Designing a minibinder for arsenate reductase

The target is arsenate reductase from Paracoccaceae, possibly a single domain of the full protein.

Target sequence: MAEVTIWHNPRCGKSRATLALLTERGIVPEVRLYLEAPPTRAELEEVLRKLGQPAAALVRWKEAGVPEGLTPEAPEAAILDALVAHPRLIERPVVIRADKARIGRPPEAVAEIL

The starting binder is a helical protein of 74 residues: SHYRRRLRRMTEEFFRENPEVIRLMRRYVRRGQAMPFLIEVAERYFDGDEDQFLRILEFYLREHGLERYIRYFR

Structure prediction before any mutation:
Amino acid sequence: MAEVTIWHNPRCGKSRATLALLTERGIVPEVRLYLEAPPTRAELEEVLRKLGQPAAALVRWKEAGVPEGLTPEAPEAAILDALVAHPRLIERPVVIRADKARIGRPPEAVAEIL
Amino acid sequence: SHYRRRLRRMTEEFFRENPEVIRLMRRYVRRGQAMPFLIEVAERYFDGDEDQFLRILEFYLREHGLERYIRYFR
């Protein structure tokens, strides 16, 4: 059972750099290819609690797939609906360890929870 | 659709601001270096997001009769 999970996109430079940082520290994470195995609403809610941030912080706002009219000021539920419906909107990588999570932007930020 | 309109706008804006990128693509592809091209442009302009740039590039290539180049980026 892995102690660390990374929500990974191999086609993203920051996601690859974050995975490399984990490996350099001798950590073998569970790698979740979240575009192939999308998170459930419950998983997103849990990650947001672990991040300690609003759902808006997990959205890639420059993504073409952002629903028309959706903004960072929208209700939490509406933003969660969008993330469930459109996994490409999920900011990556997300590194999860125990009761904490960090977005690897920059990759070094994940060291805070290692 | 909303998605397609946004993608078109993003694509048009990018290549208006960076017209040289297609000439660079052709040179890299001719040298067998399509993937280095993809990575370098993504790093420079898309915060390392290769998928986002690839979608913008594919849209442009289809719109301009250059779709034969798409196969080099798989």

The site spans target N9 to K14 and R60 to E68, mostly loop, along with R16, R88, R92 and R105. All structures and binding effects here are inferred by computation, not observed. Each design makes replacements in the incumbent, the best binder so far, which at first is the starting sequence.

1. Do L7F and D49I compromise binding? Prediction: yes, severely. Binder L7, in helix 1, has no steady target contact, but loop residue D49 forms salt bridges with target R60 and R92. The variant has no reliable pose, so its contacts are unknown. A greasy isoleucine cannot pair with arginines, which may explain the loss, though L7F could contribute.

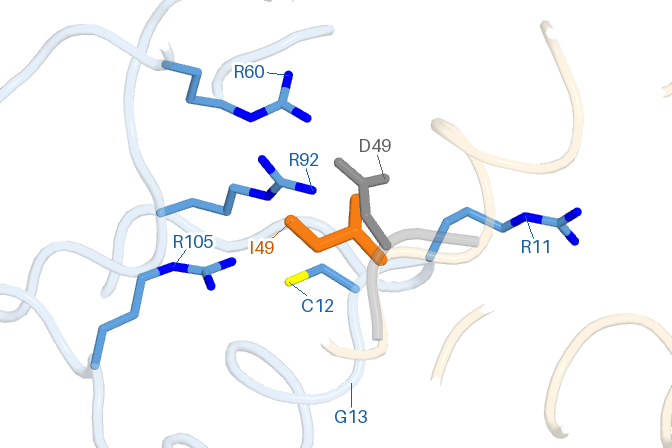
D49I, overlaid on the incumbent's pose near target R60, R92 and R105, with the old side chain gray, the new one orange and target residues blue. Here and below, any dashes link polar atoms that lie close in one sampled model; the text follows the consensus of the predictions, so the two can differ.

2. Do L7Y and E50K make a better, worse or equivalent binder? Prediction: a far worse one. Binder E50, in helix 4, lies against target R11, shares a backbone hydrogen bond with it and forms a salt bridge with target R16. Lysine brings positive charge to these arginines, so repulsion is plausible. With no trustworthy pose, the part played by the tyrosine remains unclear.

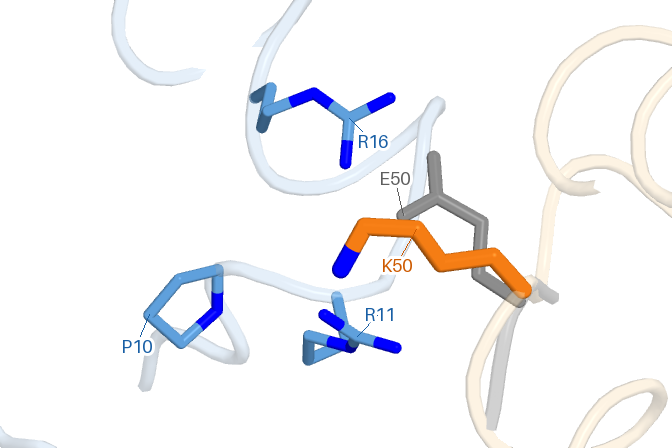
E50K, overlaid on the incumbent's pose beside target P10, R11 and R16.

3. True or false: M10R, E12R and R55E change binding very little? Prediction: false; binding deteriorates. In helix 1, binder M10 rests on target A64, while E12 makes no lasting contact. Binder R55, in helix 4, pairs with target E63 but sits near the like charge of target R88. Arginine may be a poor partner for alanine's methyl group, but the pose is uncertain and no single replacement can be blamed.

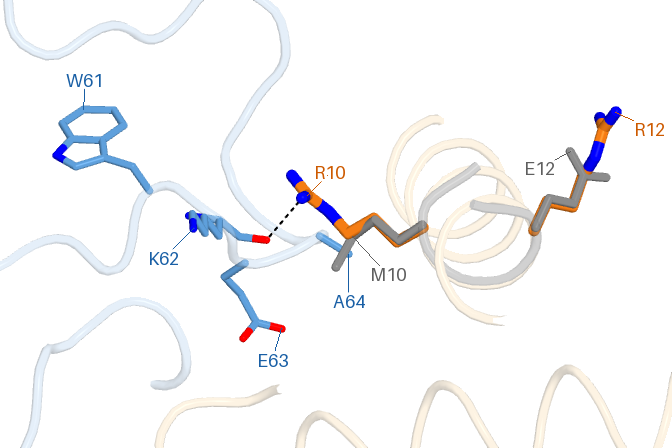
M10R and E12R, shown with target W61, K62, E63 and A64.

4. Could M10L and D51W boost binding? Prediction: no, they likely reduce it sharply. Leucine keeps binder position 10 hydrophobic. In helix 4, however, binder D51 hydrogen-bonds to target N9 and lies against target R11 in a salt bridge. Tryptophan is bulky and uncharged, and probably suits this polar spot badly. No dependable placement emerges.

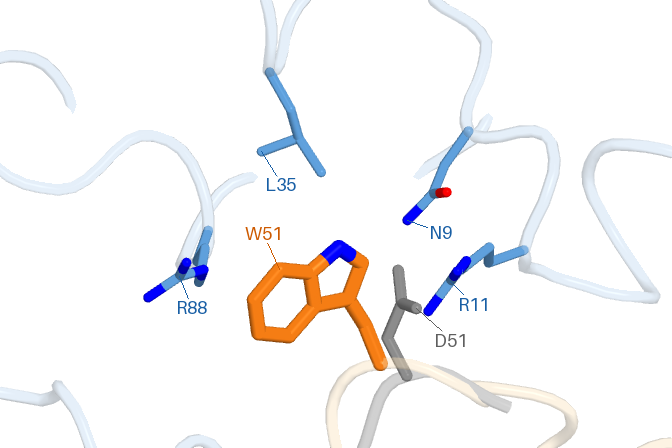
D51W among target N9, R11, L35 and R88.

5. Is binding compromised by R5W, D47Q and E50R? Prediction: yes, heavily. Each removes a charged partner for the target: binder R5 in helix 1 pairs with target E68, loop residue D47 with target K14 and R105, and E50 with target R16. The variant cannot be placed with confidence, perhaps because it gives up so much charge complementarity at once.

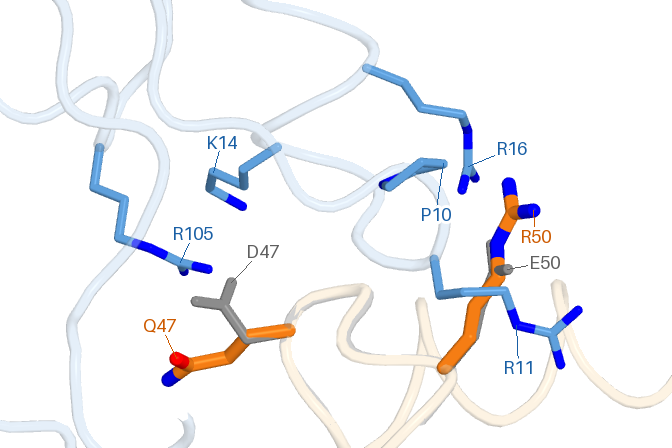
E50R and D47Q, overlaid on the incumbent's pose with target R11, K14, R16 and R105.

6. Is the binder better, worse or equivalent with D47F, L54A and F73L? Prediction: much worse. Phenylalanine cannot keep the salt bridges that binder D47 makes with target K14 and R105. Binder L54 in helix 4 and F73 in helix 5 only graze target R11, though shrinking them might loosen the binder's own packing. The binding geometry is left unresolved.

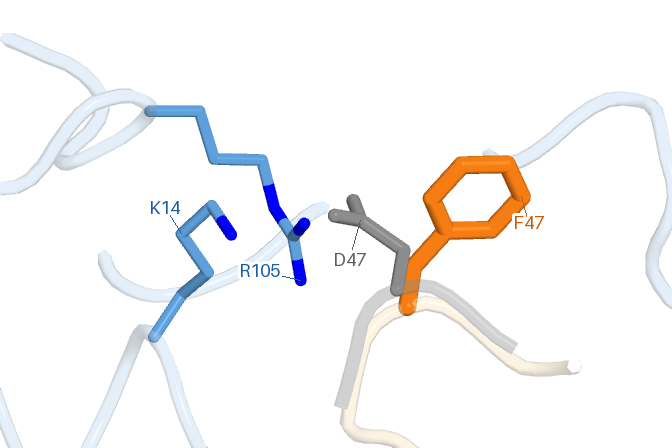
D47F beside target K14 and R105.

7. True or false: L7F, E43D and F73W leave binding much as it is? Prediction: false; it weakens. Binder L7 has no steady hold on the target, E43 in helix 3 just brushes target G13, and F73 is at the edge of target R11. These faint contacts do not explain the decline, and the variant offers no firm pose to inspect.

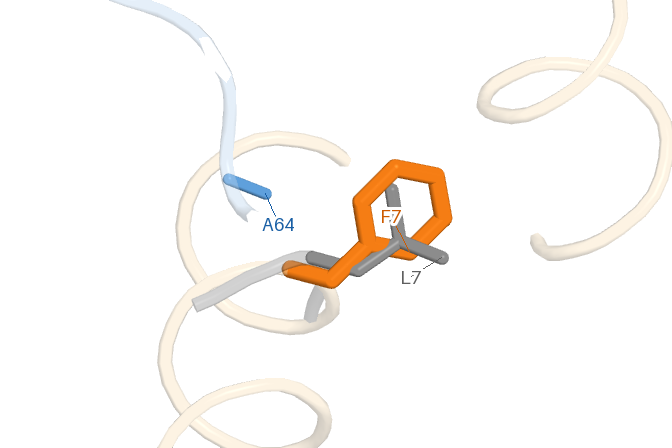
L7F near target A64.

8. Might R6A, L7V and E43L strengthen binding? Prediction: no, it likely falls steeply. Binder R6, in helix 1, hydrogen-bonds to the backbone of target E63 and leans on target A64. Alanine has neither the reach nor the side-chain donors to do this. That is a possible cause, but the other replacements are not separated from it and the pose is doubtful.

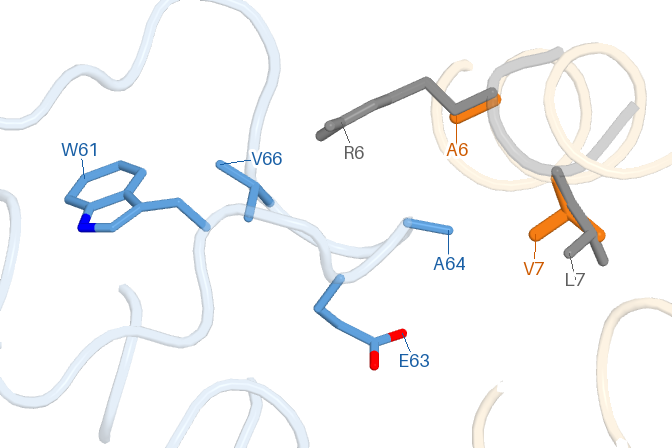
R6A and L7V with target W61, E63, A64 and V66.

9. Does binding suffer with R6K, L7F and F73L? Prediction: yes, it weakens. Lysine keeps the charge of binder R6 but lacks its flat guanidinium group, which is well suited to bonding with backbone carbonyls like that of target E63. Charge alone may not suffice, although the accompanying replacements also appear in earlier losing designs. The model settles on no clear arrangement.

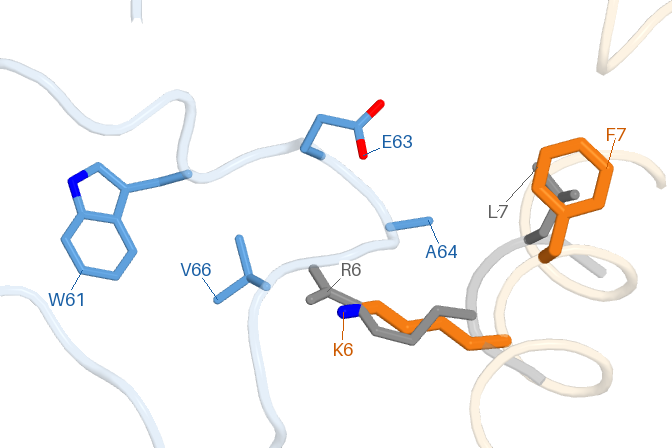
R6K and L7F with target W61, E63, A64 and V66.

10. Are Y3I and L7W better, worse or equivalent for binding? Prediction: worse. Binder Y3, in helix 1, covers target A64 and G65, small residues that let a flat ring approach closely. Branched isoleucine may fit less well, and tryptophan adds bulk one helical turn away. Neither idea can be checked without a credible pose.

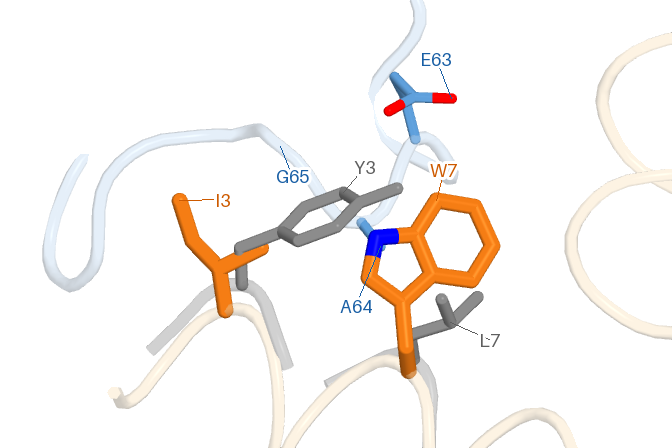
Y3I and L7W near target E63, A64 and G65.

11. True or false: L7P and R55K hardly affect binding? Prediction: false; it deteriorates greatly. Lysine preserves the positive charge of binder R55, between target E63 and R88. Proline removes a backbone hydrogen-bond donor within helix 1, and could distort the stretch that carries binder Y3, R6 and M10. How the variant would sit is unclear.

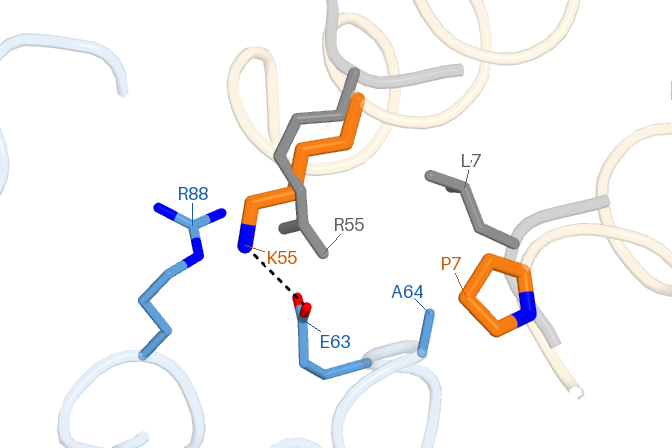
R55K and L7P with target E63, A64 and R88.

12. Could E43D, E50Q and Q52I tighten binding? Prediction: no, they likely weaken it greatly. Binder E43 only skims target G13, as Q52 in helix 4 does target R60 and K62. Glutamine nearly matches the shape of binder E50 but cannot form its salt bridge with target R16. The missing charge is a reasonable suspect, though no convincing complex is available to examine.

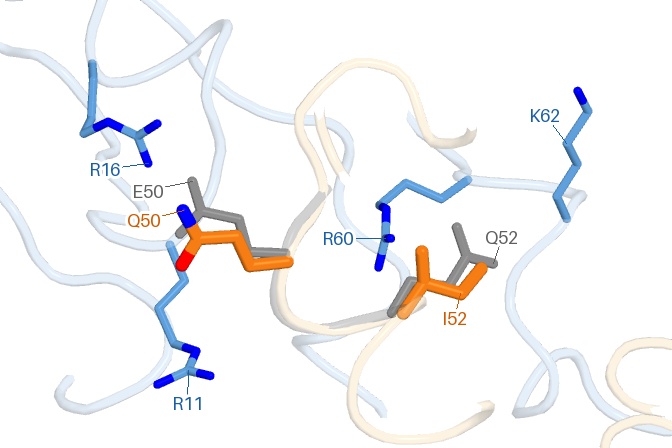
E50Q and Q52I with target R11, R16, R60 and K62.

13. Do D47Y and E50D impair binding? Prediction: yes, plainly. Tyrosine removes the binder's acid facing target K14 and R105. Aspartate keeps the charge at binder position 50 but is shorter, and may reach target R16 less easily. Either could matter, and the variant's placement is unreliable.

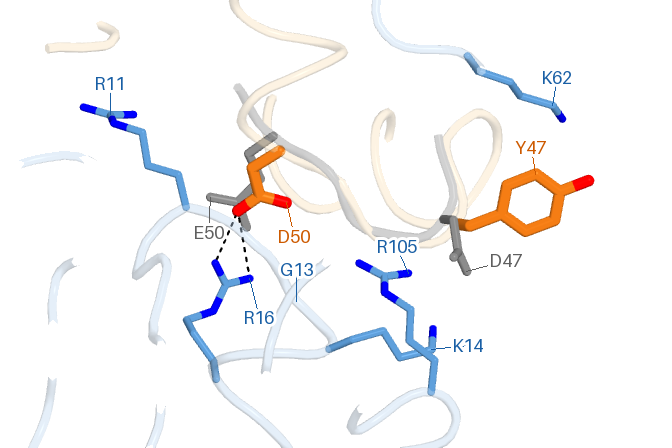
E50D and D47Y with target R11, K14, R16 and R105.

14. Do G48D and R55E give a better, worse or equivalent binder? Prediction: a better one. Binder G48, in the loop, shares a backbone hydrogen bond with target G13. D48 keeps it, nestles against target G13 and K14, and adds a salt bridge to K14. Binder E55 reverses the arrangement of R55, pairing with target R88 while sitting near the like charge of target E63. Elsewhere, binder L7 now touches target A64, and binder D49 also comes near target E63.

Extra acid seems to suit this basic surface, but neither replacement earns the credit alone, and R55E is also part of the weaker design 3. Both are carried forward in the new incumbent.

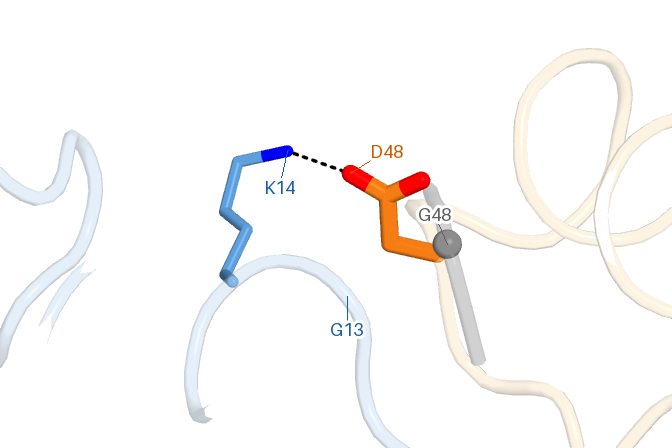
G48D beside target G13 and K14.

15. True or false: R6F and D51S make little difference to the new incumbent? Prediction: false; binding drops sharply. Binder R6 now hydrogen-bonds to the backbone of target W61 as well as E63, which a phenyl ring cannot do. Serine lacks the charge with which binder D51 engages target R11. Losses in both helices could explain the result, though no secure pose supports this.

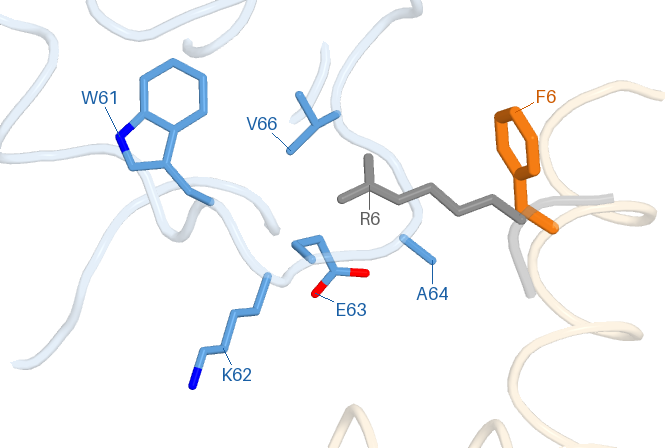
R6F next to target W61, K62, E63, A64 and V66.

16. Could D49T, E50S and F73M enhance binding? Prediction: no, they likely cost a great deal. Neutral threonine and serine give up the salt bridges from binder D49 to target R60 and R92, and from binder E50 to target R16. Relief from the like charge of target E63 apparently does not compensate. Methionine changes only a marginal contact with target R11, and the pose is indeterminate.

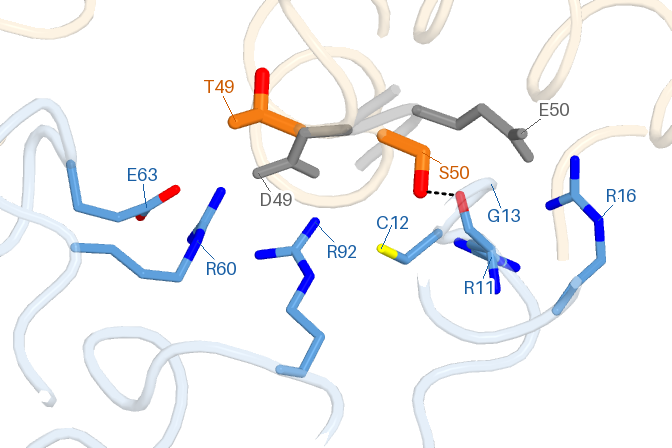
D49T and E50S with target R11, R16, R60, E63 and R92.

17. Do R26I, M35Q and A42G compromise binding? Prediction: they don't; they strengthen it greatly. Binder position 26 is in helix 2, and 35 and 42 are in helix 3. None touches the target steadily before or after, yet the interface shifts. Binder D49 gains a salt bridge with target R105 and is no longer close to target E63. Binder E50 gains a hydrogen bond to the backbone of target G13. Binder D51 exchanges its salt bridge with target R11 for a backbone hydrogen bond to the same residue.

The replacements may alter how the helices pack and present the acidic loop, but their separate roles are unknown. All three are carried forward in the new incumbent.

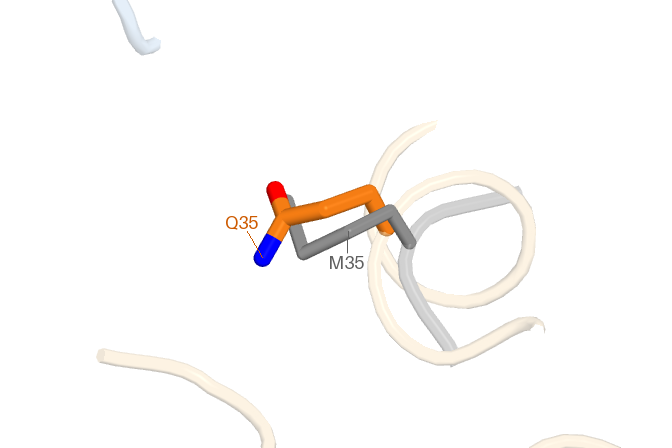
M35Q, with no target residue close enough to be drawn.

18. Is the binder better, worse or equivalent with D47E and E50Y? Prediction: far worse. Glutamate keeps the binder's charge facing target K14 and R105, but lengthens the side chain. Tyrosine puts a neutral ring where binder E50 fits against target R11 and pairs with target R16. The variant has no well-defined pose, and as with the other replacements at position 50, a fit that depends on glutamate's charge and length is one possible explanation.

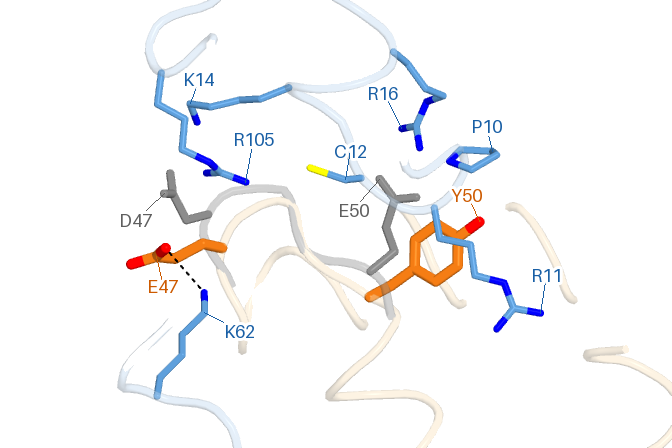
E50Y and D47E with target R11, K14, R16 and R105.

The best overall is design 17, which carries R26I, M35Q, A42G, G48D and R55E. It is predicted to bind far better than the start, with a confidently modelled interface.

Final sequence: SHYRRRLRRMTEEFFRENPEVIRLMIRYVRRGQAQPFLIEVGERYFDDDEDQFLEILEFYLREHGLERYIRYFR

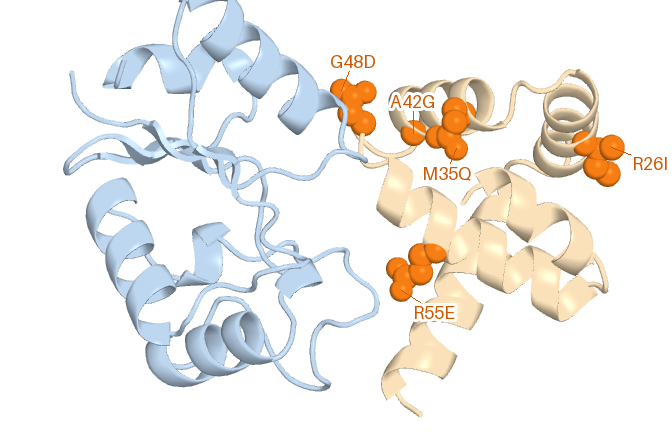
The final complex, with the target pale blue, the binder pale orange and side chains that differ from the start as orange spheres.

What does this target want from a binder? The predictions chiefly favor a run of acids facing its basic residues. Binder D47 pairs with target K14 and R105, D48 with K14, and D49 with R60, R92 and R105. Binder E50 pairs with target R16, D51 with R88 and R92, and E55 with R88. Hydrogen bonds to the backbone of target R11, G13 and K62 help position this stretch, and binder L54 rests on target R11.

On helix 1, the favored arrangement has arginine at binder position 6, bonding to the backbone of target W61 and E63. Around it, aromatic Y3 and hydrophobic L7 and M10 cover target A64.

The predictions argue against neutral or positive side chains at binder positions 47, 49, 50 and 51, and against replacing R6 or L7. Even designs with charge-preserving swaps at 6, 47 and 50 fare worse. Every design combines replacements, so these preferences are inferences from groups of changes. Positions away from the interface also deserve attention, since the largest predicted gain comes from residues with no steady target contact.